Student: The target is an HMA domain-containing protein from a Flavobacteriales bacterium.

Target sequence: MFSRLFHKGVWIALVLCSTVPVAAQEGRHQVQAVVDGVRSPQHAHQAAVLIRQLPGVDMGRVDHNTRNLLLHLDPASPVTQAQLEQVIAPLGMSLRCYRRGPIDGTPFRHLDPRTCGQAPADR

Starting nanobody, numbered sequentially along the chain: EVQLVESGGGLVQAGGSLRLFCAASGFSISSYSMAWLRQAPGKRREWVALILSSGVTVYADSVKDRFTISRDNAKNTVSLQMNSLKPEDTAIYFCARVSSSGQYLWGQGTQVTVSS

The predicted pose of the binder on its target:
């Protein structure tokens, strides 16, 4: 885990030690899920603030309108769906259609809260 | 100056218990989430437990039901009660402050050694 060292300008040692290959940018993980129980934009913000405090979370958003959760994680992050749910359950929230995988350059698409958790389709 | 000082580490036999303490200075813990991490020899630092400013707790699977994180905002301290200790729990244990942006600031650590 040396991505911050790249940004801190420790160039000579990192260059000589061979930096993480191109896959480091693709090696980041993304979590998507549908969040039930979000009542307002402020309520969604409260959840996002808490989620970002979990280990290895670099970015976390909860959107009231789309009811989507999106996280960017260190691939070594031990964060699980159960831990996310522990954090947000006191806010009256829960997760559906949780998925985690590497970020591979595919354009982002929101999960549809109406169809998620039933018979998932490509749409 | 913001500081976190861990204490309470030591040598204990497998199956035993220890209680770690973290004294914070230079800020009030009441506004922050606090965490415990650990680092075993030759391994990366791993997350152990998190306690939110609200008091909600989250644990790594390997310590769930054996370890308990708690906070005392009046004393500006965080503690980790460790029960049913195993040799695998041997590590340096670090207390950390967690910012709302997810930045961790940790102290120097305290050694816990669990003998079989």
């Amino acid at each position: 885990m040396f991505s911050r060292l790249f940004h801190k300008g420790v160039w000579i040692a990192l260059v000589l030690c061979s930096t993480v290959p191109v896959a480091a940018q693709e090696g980041r993980h993304q979590v998507q899920a549908v969040v039930d129980g979000v009542r307002s934009p402020q309520h969604a913000h409260q959840a996002a603030v808490l989620i970002r405090q979990l280990p290895g979370v670099d970015m976390g958003r909860v959107d009231h309108n789309t009811r989507n959760l999106l996280l960017h994680l260190d691939p070594a992050s031990p964060v699980t769906q159960a831990q996310l749910e522990q954090v947000i359950a006191p806010l009256g929230m829960s997760l559906r259609c949780y998925r985690r995988g590497p970020i591979d350059g595919t354009p982002f698409r929101h999960l549809d809260p109406r169809t998620c958790g039933q018979a998932p389709a490509d749409r | 100056e913001v500081q976190l000082v861990e204490s309470g580490g030591g040598l204990v036999q497998a199956g035993g218990s220890l209680r770690l303490f973290c004294a914070a200075s230079g800020f009030s813990i009441s506004s922050y989430s606090m965490a415990w991490l650990r680092q075993a020899p030759g391994k990366r630092r791993e997350w152990v437990a998190l306690i939110l400013s609200s008091g909600v707790t989250v644990y790594a699977d390997s310590v769930k039901d054996r370890f308990t994180i708690s906070r005392d905002n009046a004393k500006n301290t965080v503690s980790l009660q460790m029960n049913s200790l195993k040799p695998e729990d041997t590590a340096i244990y670090f207390c950390a402050r967690v910012s709302s942006s997810g930045q961790y600031l940790w102290g120097q650590g305290t050694q816990v050694t669990v003998s079989s």

Tutor: The structures and effects we discuss are a model's predictions, plausible but never verified by measurement.

Student: What happens if the binder's valine 58 goes to leucine and serine 99 to threonine?

Tutor: Binding is predicted to stay about the same, so the starting design remains the baseline. In CDR2, Val58 packs against the target's Gln83 and Gln86, whereas Leu58 meets its Leu54 and Gln83. Position 99 only grazes target Gln53 either way. As the pose shifts, binder Leu52 trades target Leu50 for Val87, and binder Trp47 leaves Gln83, so gains and losses may cancel.

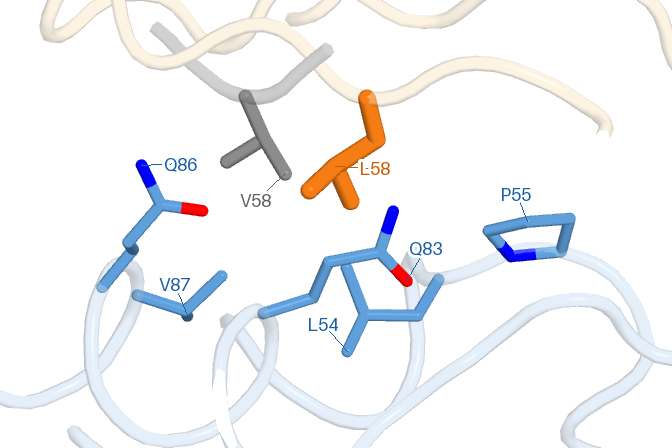
Valine 58 to leucine near target Leu54, Gln83 and Gln86, with the old side chain gray, the new one orange and target residues blue. These views use one predicted model apiece and draw its polar contacts as dashes; some don't hold up in repeat predictions, and the text doesn't count them.

Student: What about valine 98 to leucine?

Tutor: That is computed to be strongly unfavorable. Val98, in CDR3, rests against the target's Gln53, and with leucine there is no reliable pose. The longer side chain may fit poorly there.

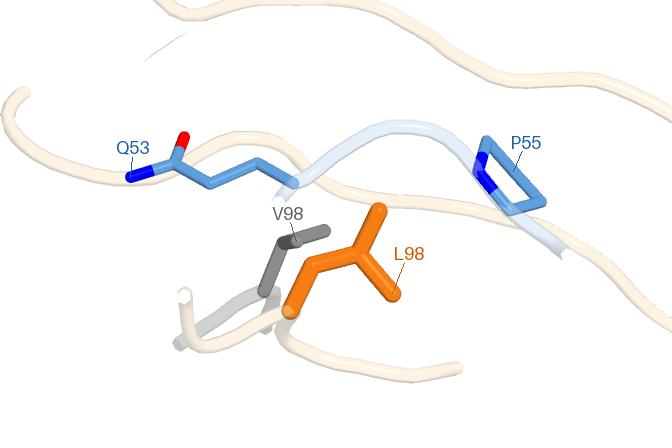
Valine 98 to leucine, with target Gln53 and Pro55.

Student: And valine 58 to histidine?

Tutor: It is predicted to weaken binding greatly, leaving no dependable model of the complex. A polar, rigid ring is probably a poor substitute for valine's nonpolar packing against target Gln83 and Gln86.

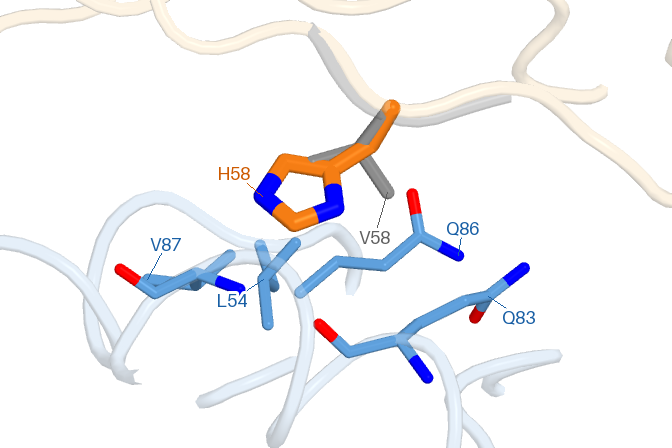
Valine 58 to histidine, overlaid on the baseline pose near target Leu54, Gln83, Gln86 and Val87.

Student: How do leucine 52 to aspartate, valine 56 to leucine and tyrosine 59 to glycine fare together?

Tutor: The combination is computed to be very unfavorable, with no trustworthy pose. In the baseline, these CDR2 residues respectively touch target Leu50, touch Pro90 and make a backbone hydrogen bond to Gln83. A charge beside a nonpolar patch could be costly, as could glycine's flexibility, but the effects cannot be separated.

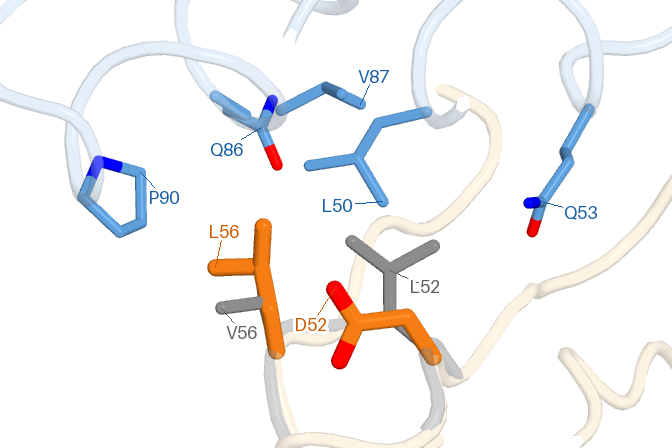
Leucine 52 to aspartate and valine 56 to leucine, overlaid on the baseline pose near target Leu50, Val87 and Pro90.

Student: Suppose serine 54 goes to threonine and valine 58 to leucine?

Tutor: This candidate is predicted to strengthen binding and becomes the baseline. Ser54 has no stable contact, while Thr54, with its extra methyl group, packs on target Leu50. Leu58 keeps target Gln83 but leaves Gln86. In the shifted pose, binder Val56 picks up Gln86, and binder Leu52 moves from target Leu50 to Val87. Since Leu58 brings no gain when paired with Thr99, Thr54 is a plausible contributor, though it is not tested alone.

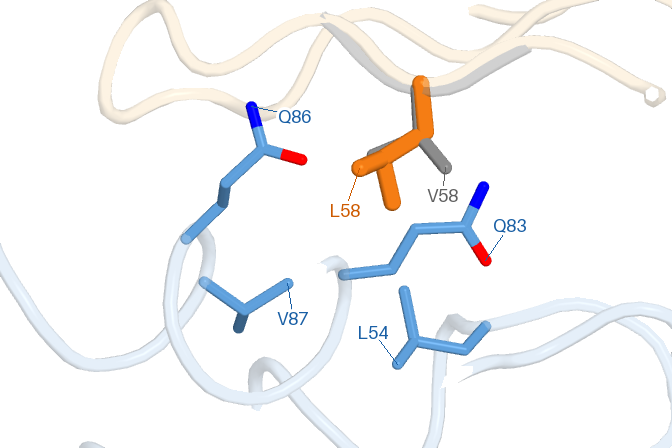
Valine 58 to leucine near target Leu54, Gln83, Gln86 and Val87, with the old binder overlaid on the new pose.

Student: What does serine 101 to phenylalanine do?

Tutor: It is computed to be roughly neutral, and the baseline stands. Ser101 in CDR3 makes no lasting contact. The pose shifts, but the ring only brushes target Arg52, apparently too lightly to matter.

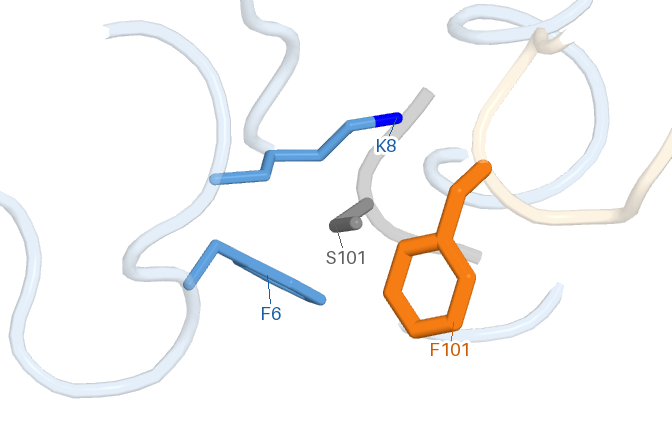
Serine 101 to phenylalanine, with target Phe6 and Lys8.

Student: And leucine 52 to phenylalanine?

Tutor: The mutation is predicted to weaken binding. Leu52 sits against target Val87, and the ring additionally reaches the target's Leu50, Gln53 and Leu54. However, the pose moves and binder Thr54 loses its hold on target Leu50. The extra bulk seems to come at a neighbor's expense.

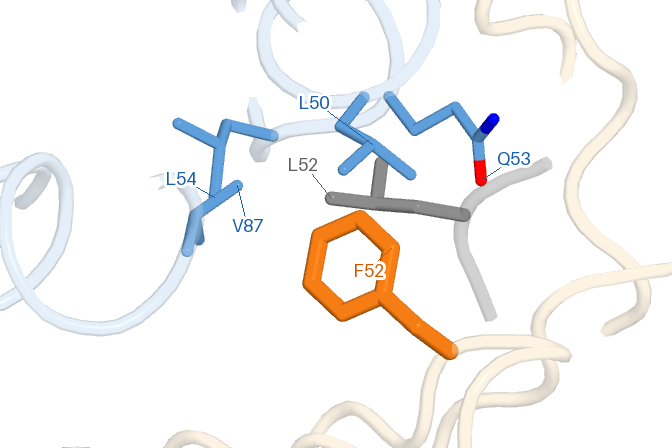
Leucine 52 to phenylalanine, with target Leu50, Gln53, Leu54 and Val87.

Student: What about leucine 58 to isoleucine?

Tutor: That is computed to be unfavorable. Isoleucine keeps target Gln83 and adds Gln86, so the contacts don't explain the result. The pose shifts, perhaps to accommodate the different branching.

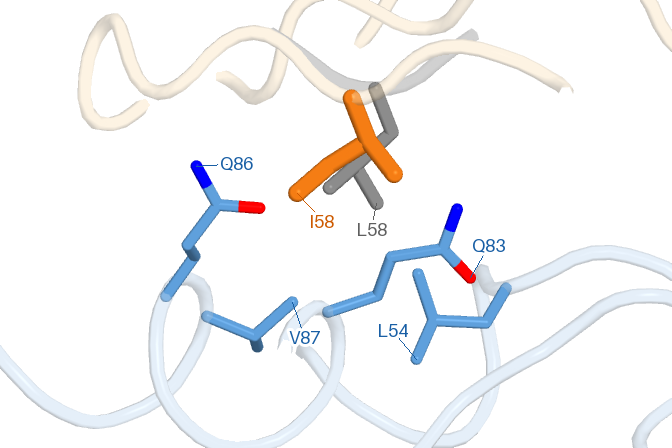
Leucine 58 to isoleucine, with target Leu54, Gln83, Gln86 and Val87.

Student: How about serine 28 to threonine, threonine 57 to isoleucine and serine 101 to phenylalanine?

Tutor: Together they are computed to be favorable, and all three enter the baseline. Position 28 in CDR1 and position 101 have no consistent target contact before or after, and position 57 in CDR2 only skims target Gln86 in both. The contacts offer no explanation. Phe101 alone is about neutral, but that does not reveal which mutation helps here.

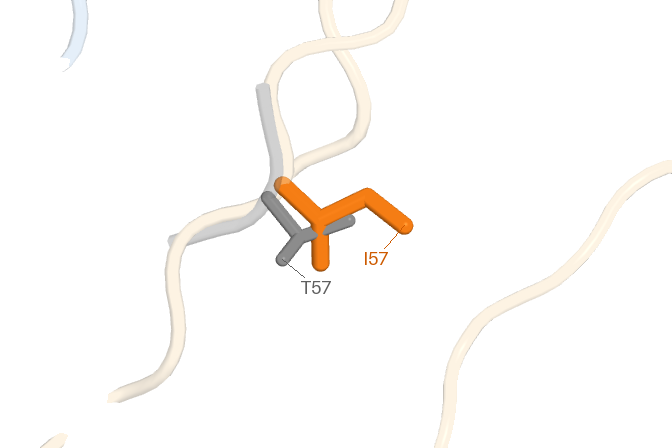
Threonine 57 to isoleucine, with no target residue close enough to be drawn.

Student: And serine 53 to threonine?

Tutor: Binding is predicted to strengthen, so Thr53 is carried forward. Both residues only graze target Leu50, leaving no new contact to credit. Threonine's branched side chain might steady CDR2, but that is conjecture.

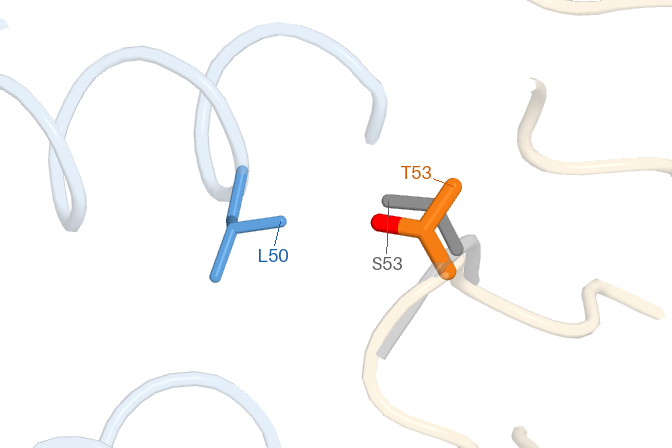
Serine 53 to threonine, with target Leu50.

Student: What comes of threonine 54 to leucine, valine 98 to leucine and serine 99 to glutamine?

Tutor: This set is predicted to weaken binding sharply. The new leucine at 54 extends beyond target Leu50 to Pro90 and Leu91, Leu98 still meets target Gln53, and Gln99 brushes Arg52 as well as Gln53. Binder Val56 gains target Val87, and binder Phe101 forms a backbone hydrogen bond with Arg52. But the baseline's salt bridge from framework Arg44 to target Asp74 disappears, and the binder's own Leu50 slides from target Leu54 to Pro55. Leu98 is a suspect, given its earlier result alone, though the others may share the blame.

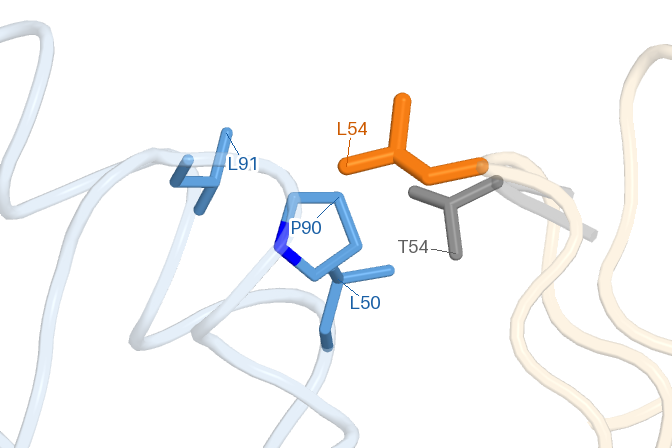
Threonine 54 to leucine, with target Leu50, Pro90 and Leu91.

Student: What about leucine 58 to serine?

Tutor: It is computed to be highly unfavorable, and no convincing pose emerges. In the current baseline, Leu58 lies against target Gln83 and Gln86. Serine is probably too small and polar to replace that packing.

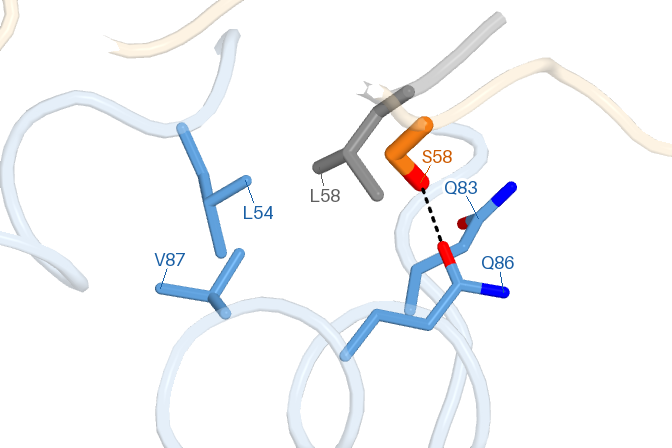
Leucine 58 to serine, with target Leu54, Gln83, Gln86 and Val87.

Student: And glycine 102 to tyrosine?

Tutor: That mutation is predicted to weaken binding. Gly102 in CDR3 lightly touches target Arg52 and Gln53, whereas tyrosine packs on target Asp58. The Arg44 salt bridge is lost, along with the hydrogen bond from binder Tyr104 to the backbone of target Gln53. The new packing seems a poor exchange for these polar links.

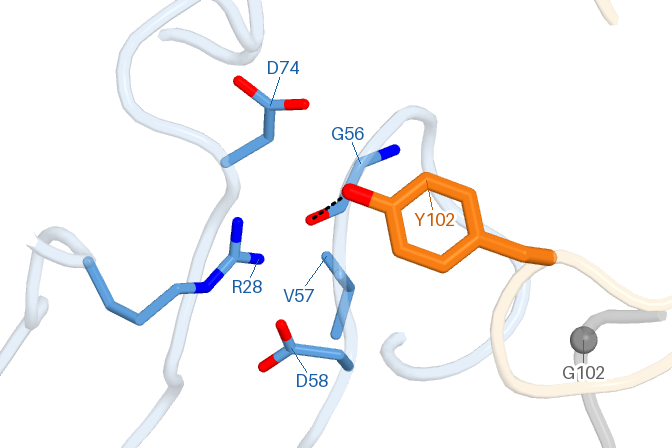
Glycine 102 to tyrosine near target Arg28, Asp58 and Asp74, with the old binder overlaid on the new pose.

Student: How does threonine 54 to methionine fare?

Tutor: The computed effect is unfavorable. Methionine keeps target Leu50 and stretches to Pro90, but the pose shifts and binder Val56 loses that same proline. The longer chain appears to take over an existing contact.

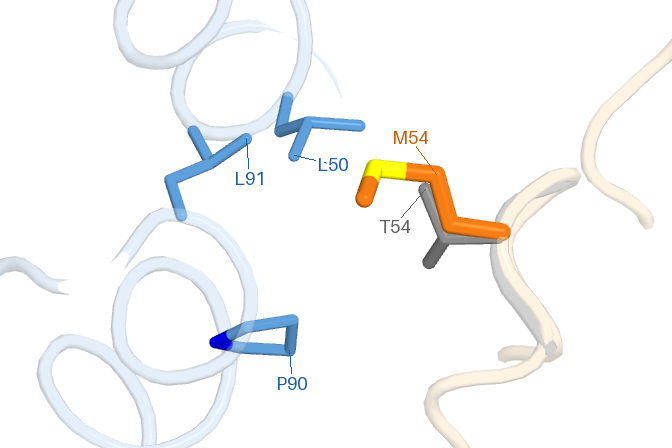
Threonine 54 to methionine near target Leu50, Pro90 and Leu91, with the old binder overlaid on the new pose.

Student: What if leucine 58 becomes lysine?

Tutor: Binding is predicted to weaken severely, with no reliable pose. Leucine's neighbors on the target, Gln83 and Gln86, are uncharged, so lysine would probably bury a charge without a partner. That fits the results for histidine and serine: this spot seems to prefer nonpolar side chains.

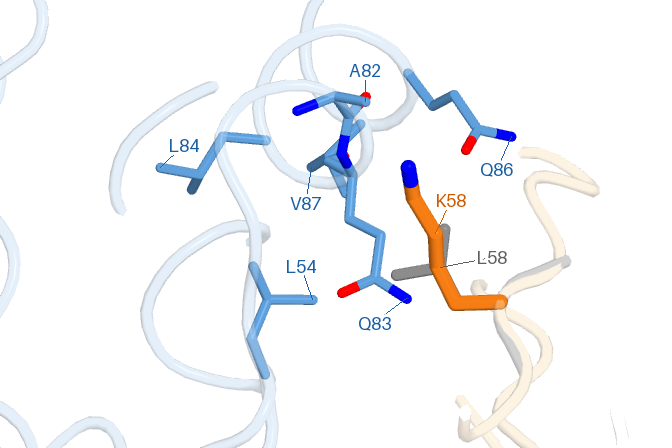
Leucine 58 to lysine, overlaid on the baseline pose near target Leu54, Gln83, Gln86 and Val87.

Student: What about serine 33 to leucine, leucine 50 to serine and tyrosine 104 to phenylalanine?

Tutor: They are computed to be strongly unfavorable as a group, and the complex cannot be placed with confidence. Binder Ser33 in CDR1 and Tyr104 in CDR3 hydrogen-bond to target Gln53, and both mutations remove a hydroxyl group. Shrinking the binder's Leu50 also takes away the side chain that packs on target Leu54. Any of these could be responsible.

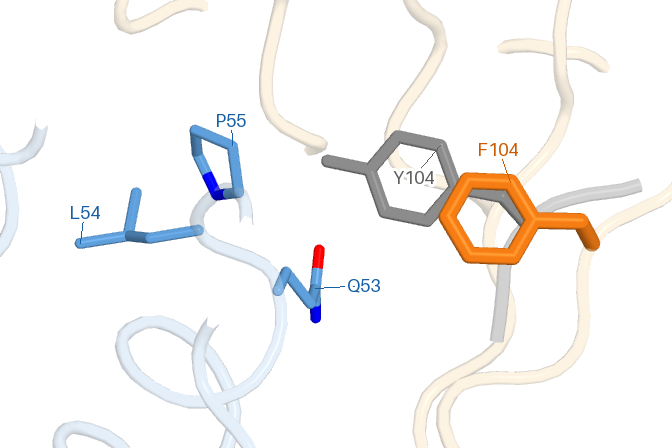
Tyrosine 104 to phenylalanine, overlaid on the baseline pose near target Gln53, Leu54 and Pro55.

Student: And threonine 54 to phenylalanine?

Tutor: It is predicted to weaken binding substantially. The ring packs on target Leu50 just as threonine does, so the contacts don't account for the drop. Together with the methionine and leucine candidates, it suggests that large side chains suit this position poorly.

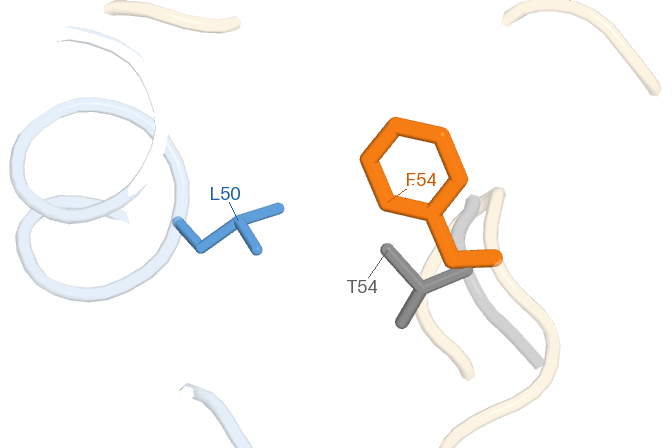
Threonine 54 to phenylalanine, with target Leu50.

Student: Which design comes out best overall?

Tutor: The baseline carrying Thr28, Thr53, Thr54, Ile57, Leu58 and Phe101. It is predicted to bind far more strongly than the starting nanobody, and its interface is modelled with confidence.

Its sequence is: EVQLVESGGGLVQAGGSLRLFCAASGFTISSYSMAWLRQAPGKRREWVALILTTGVILYADSVKDRFTISRDNAKNTVSLQMNSLKPEDTAIYFCARVSSFGQYLWGQGTQVTVSS

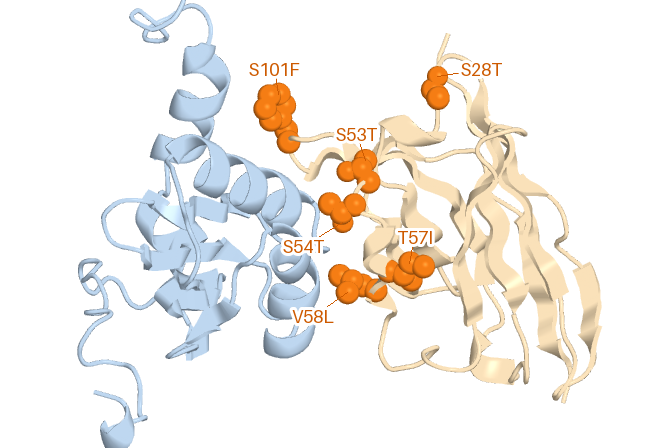
The whole final complex, with the target pale blue, the binder pale orange and the side chains that differ from the start as orange spheres.

Student: So what does this target want from a binder?

Tutor: The predictions favor moderately sized, mostly nonpolar side chains against its helices. Binder Leu52 covers target Val87, Thr54 meets target Leu50, Val56 lies on Gln86 and Pro90, and Leu58 on Gln83 and Gln86. On the target's loops, binder Trp47 packs against Pro55 and Pro78, and binder Leu50 against Leu54. Threonine is also preferred to serine at binder position 53.

Polar links complete the modelled interface, although none is tested in isolation. Target Gln53 takes hydrogen bonds from binder Ser33 and Tyr104, with Val98 packed alongside. The backbone of binder Tyr59 bonds to target Gln83, and binder Arg44 pairs with target Asp74.

In the binder, the predictions argue against polar or charged residues at 58, and even isoleucine there, and against enlarging Leu52, Thr54, Val98 or Gly102. A bigger side chain that touches more of this target often does so while an existing contact is lost.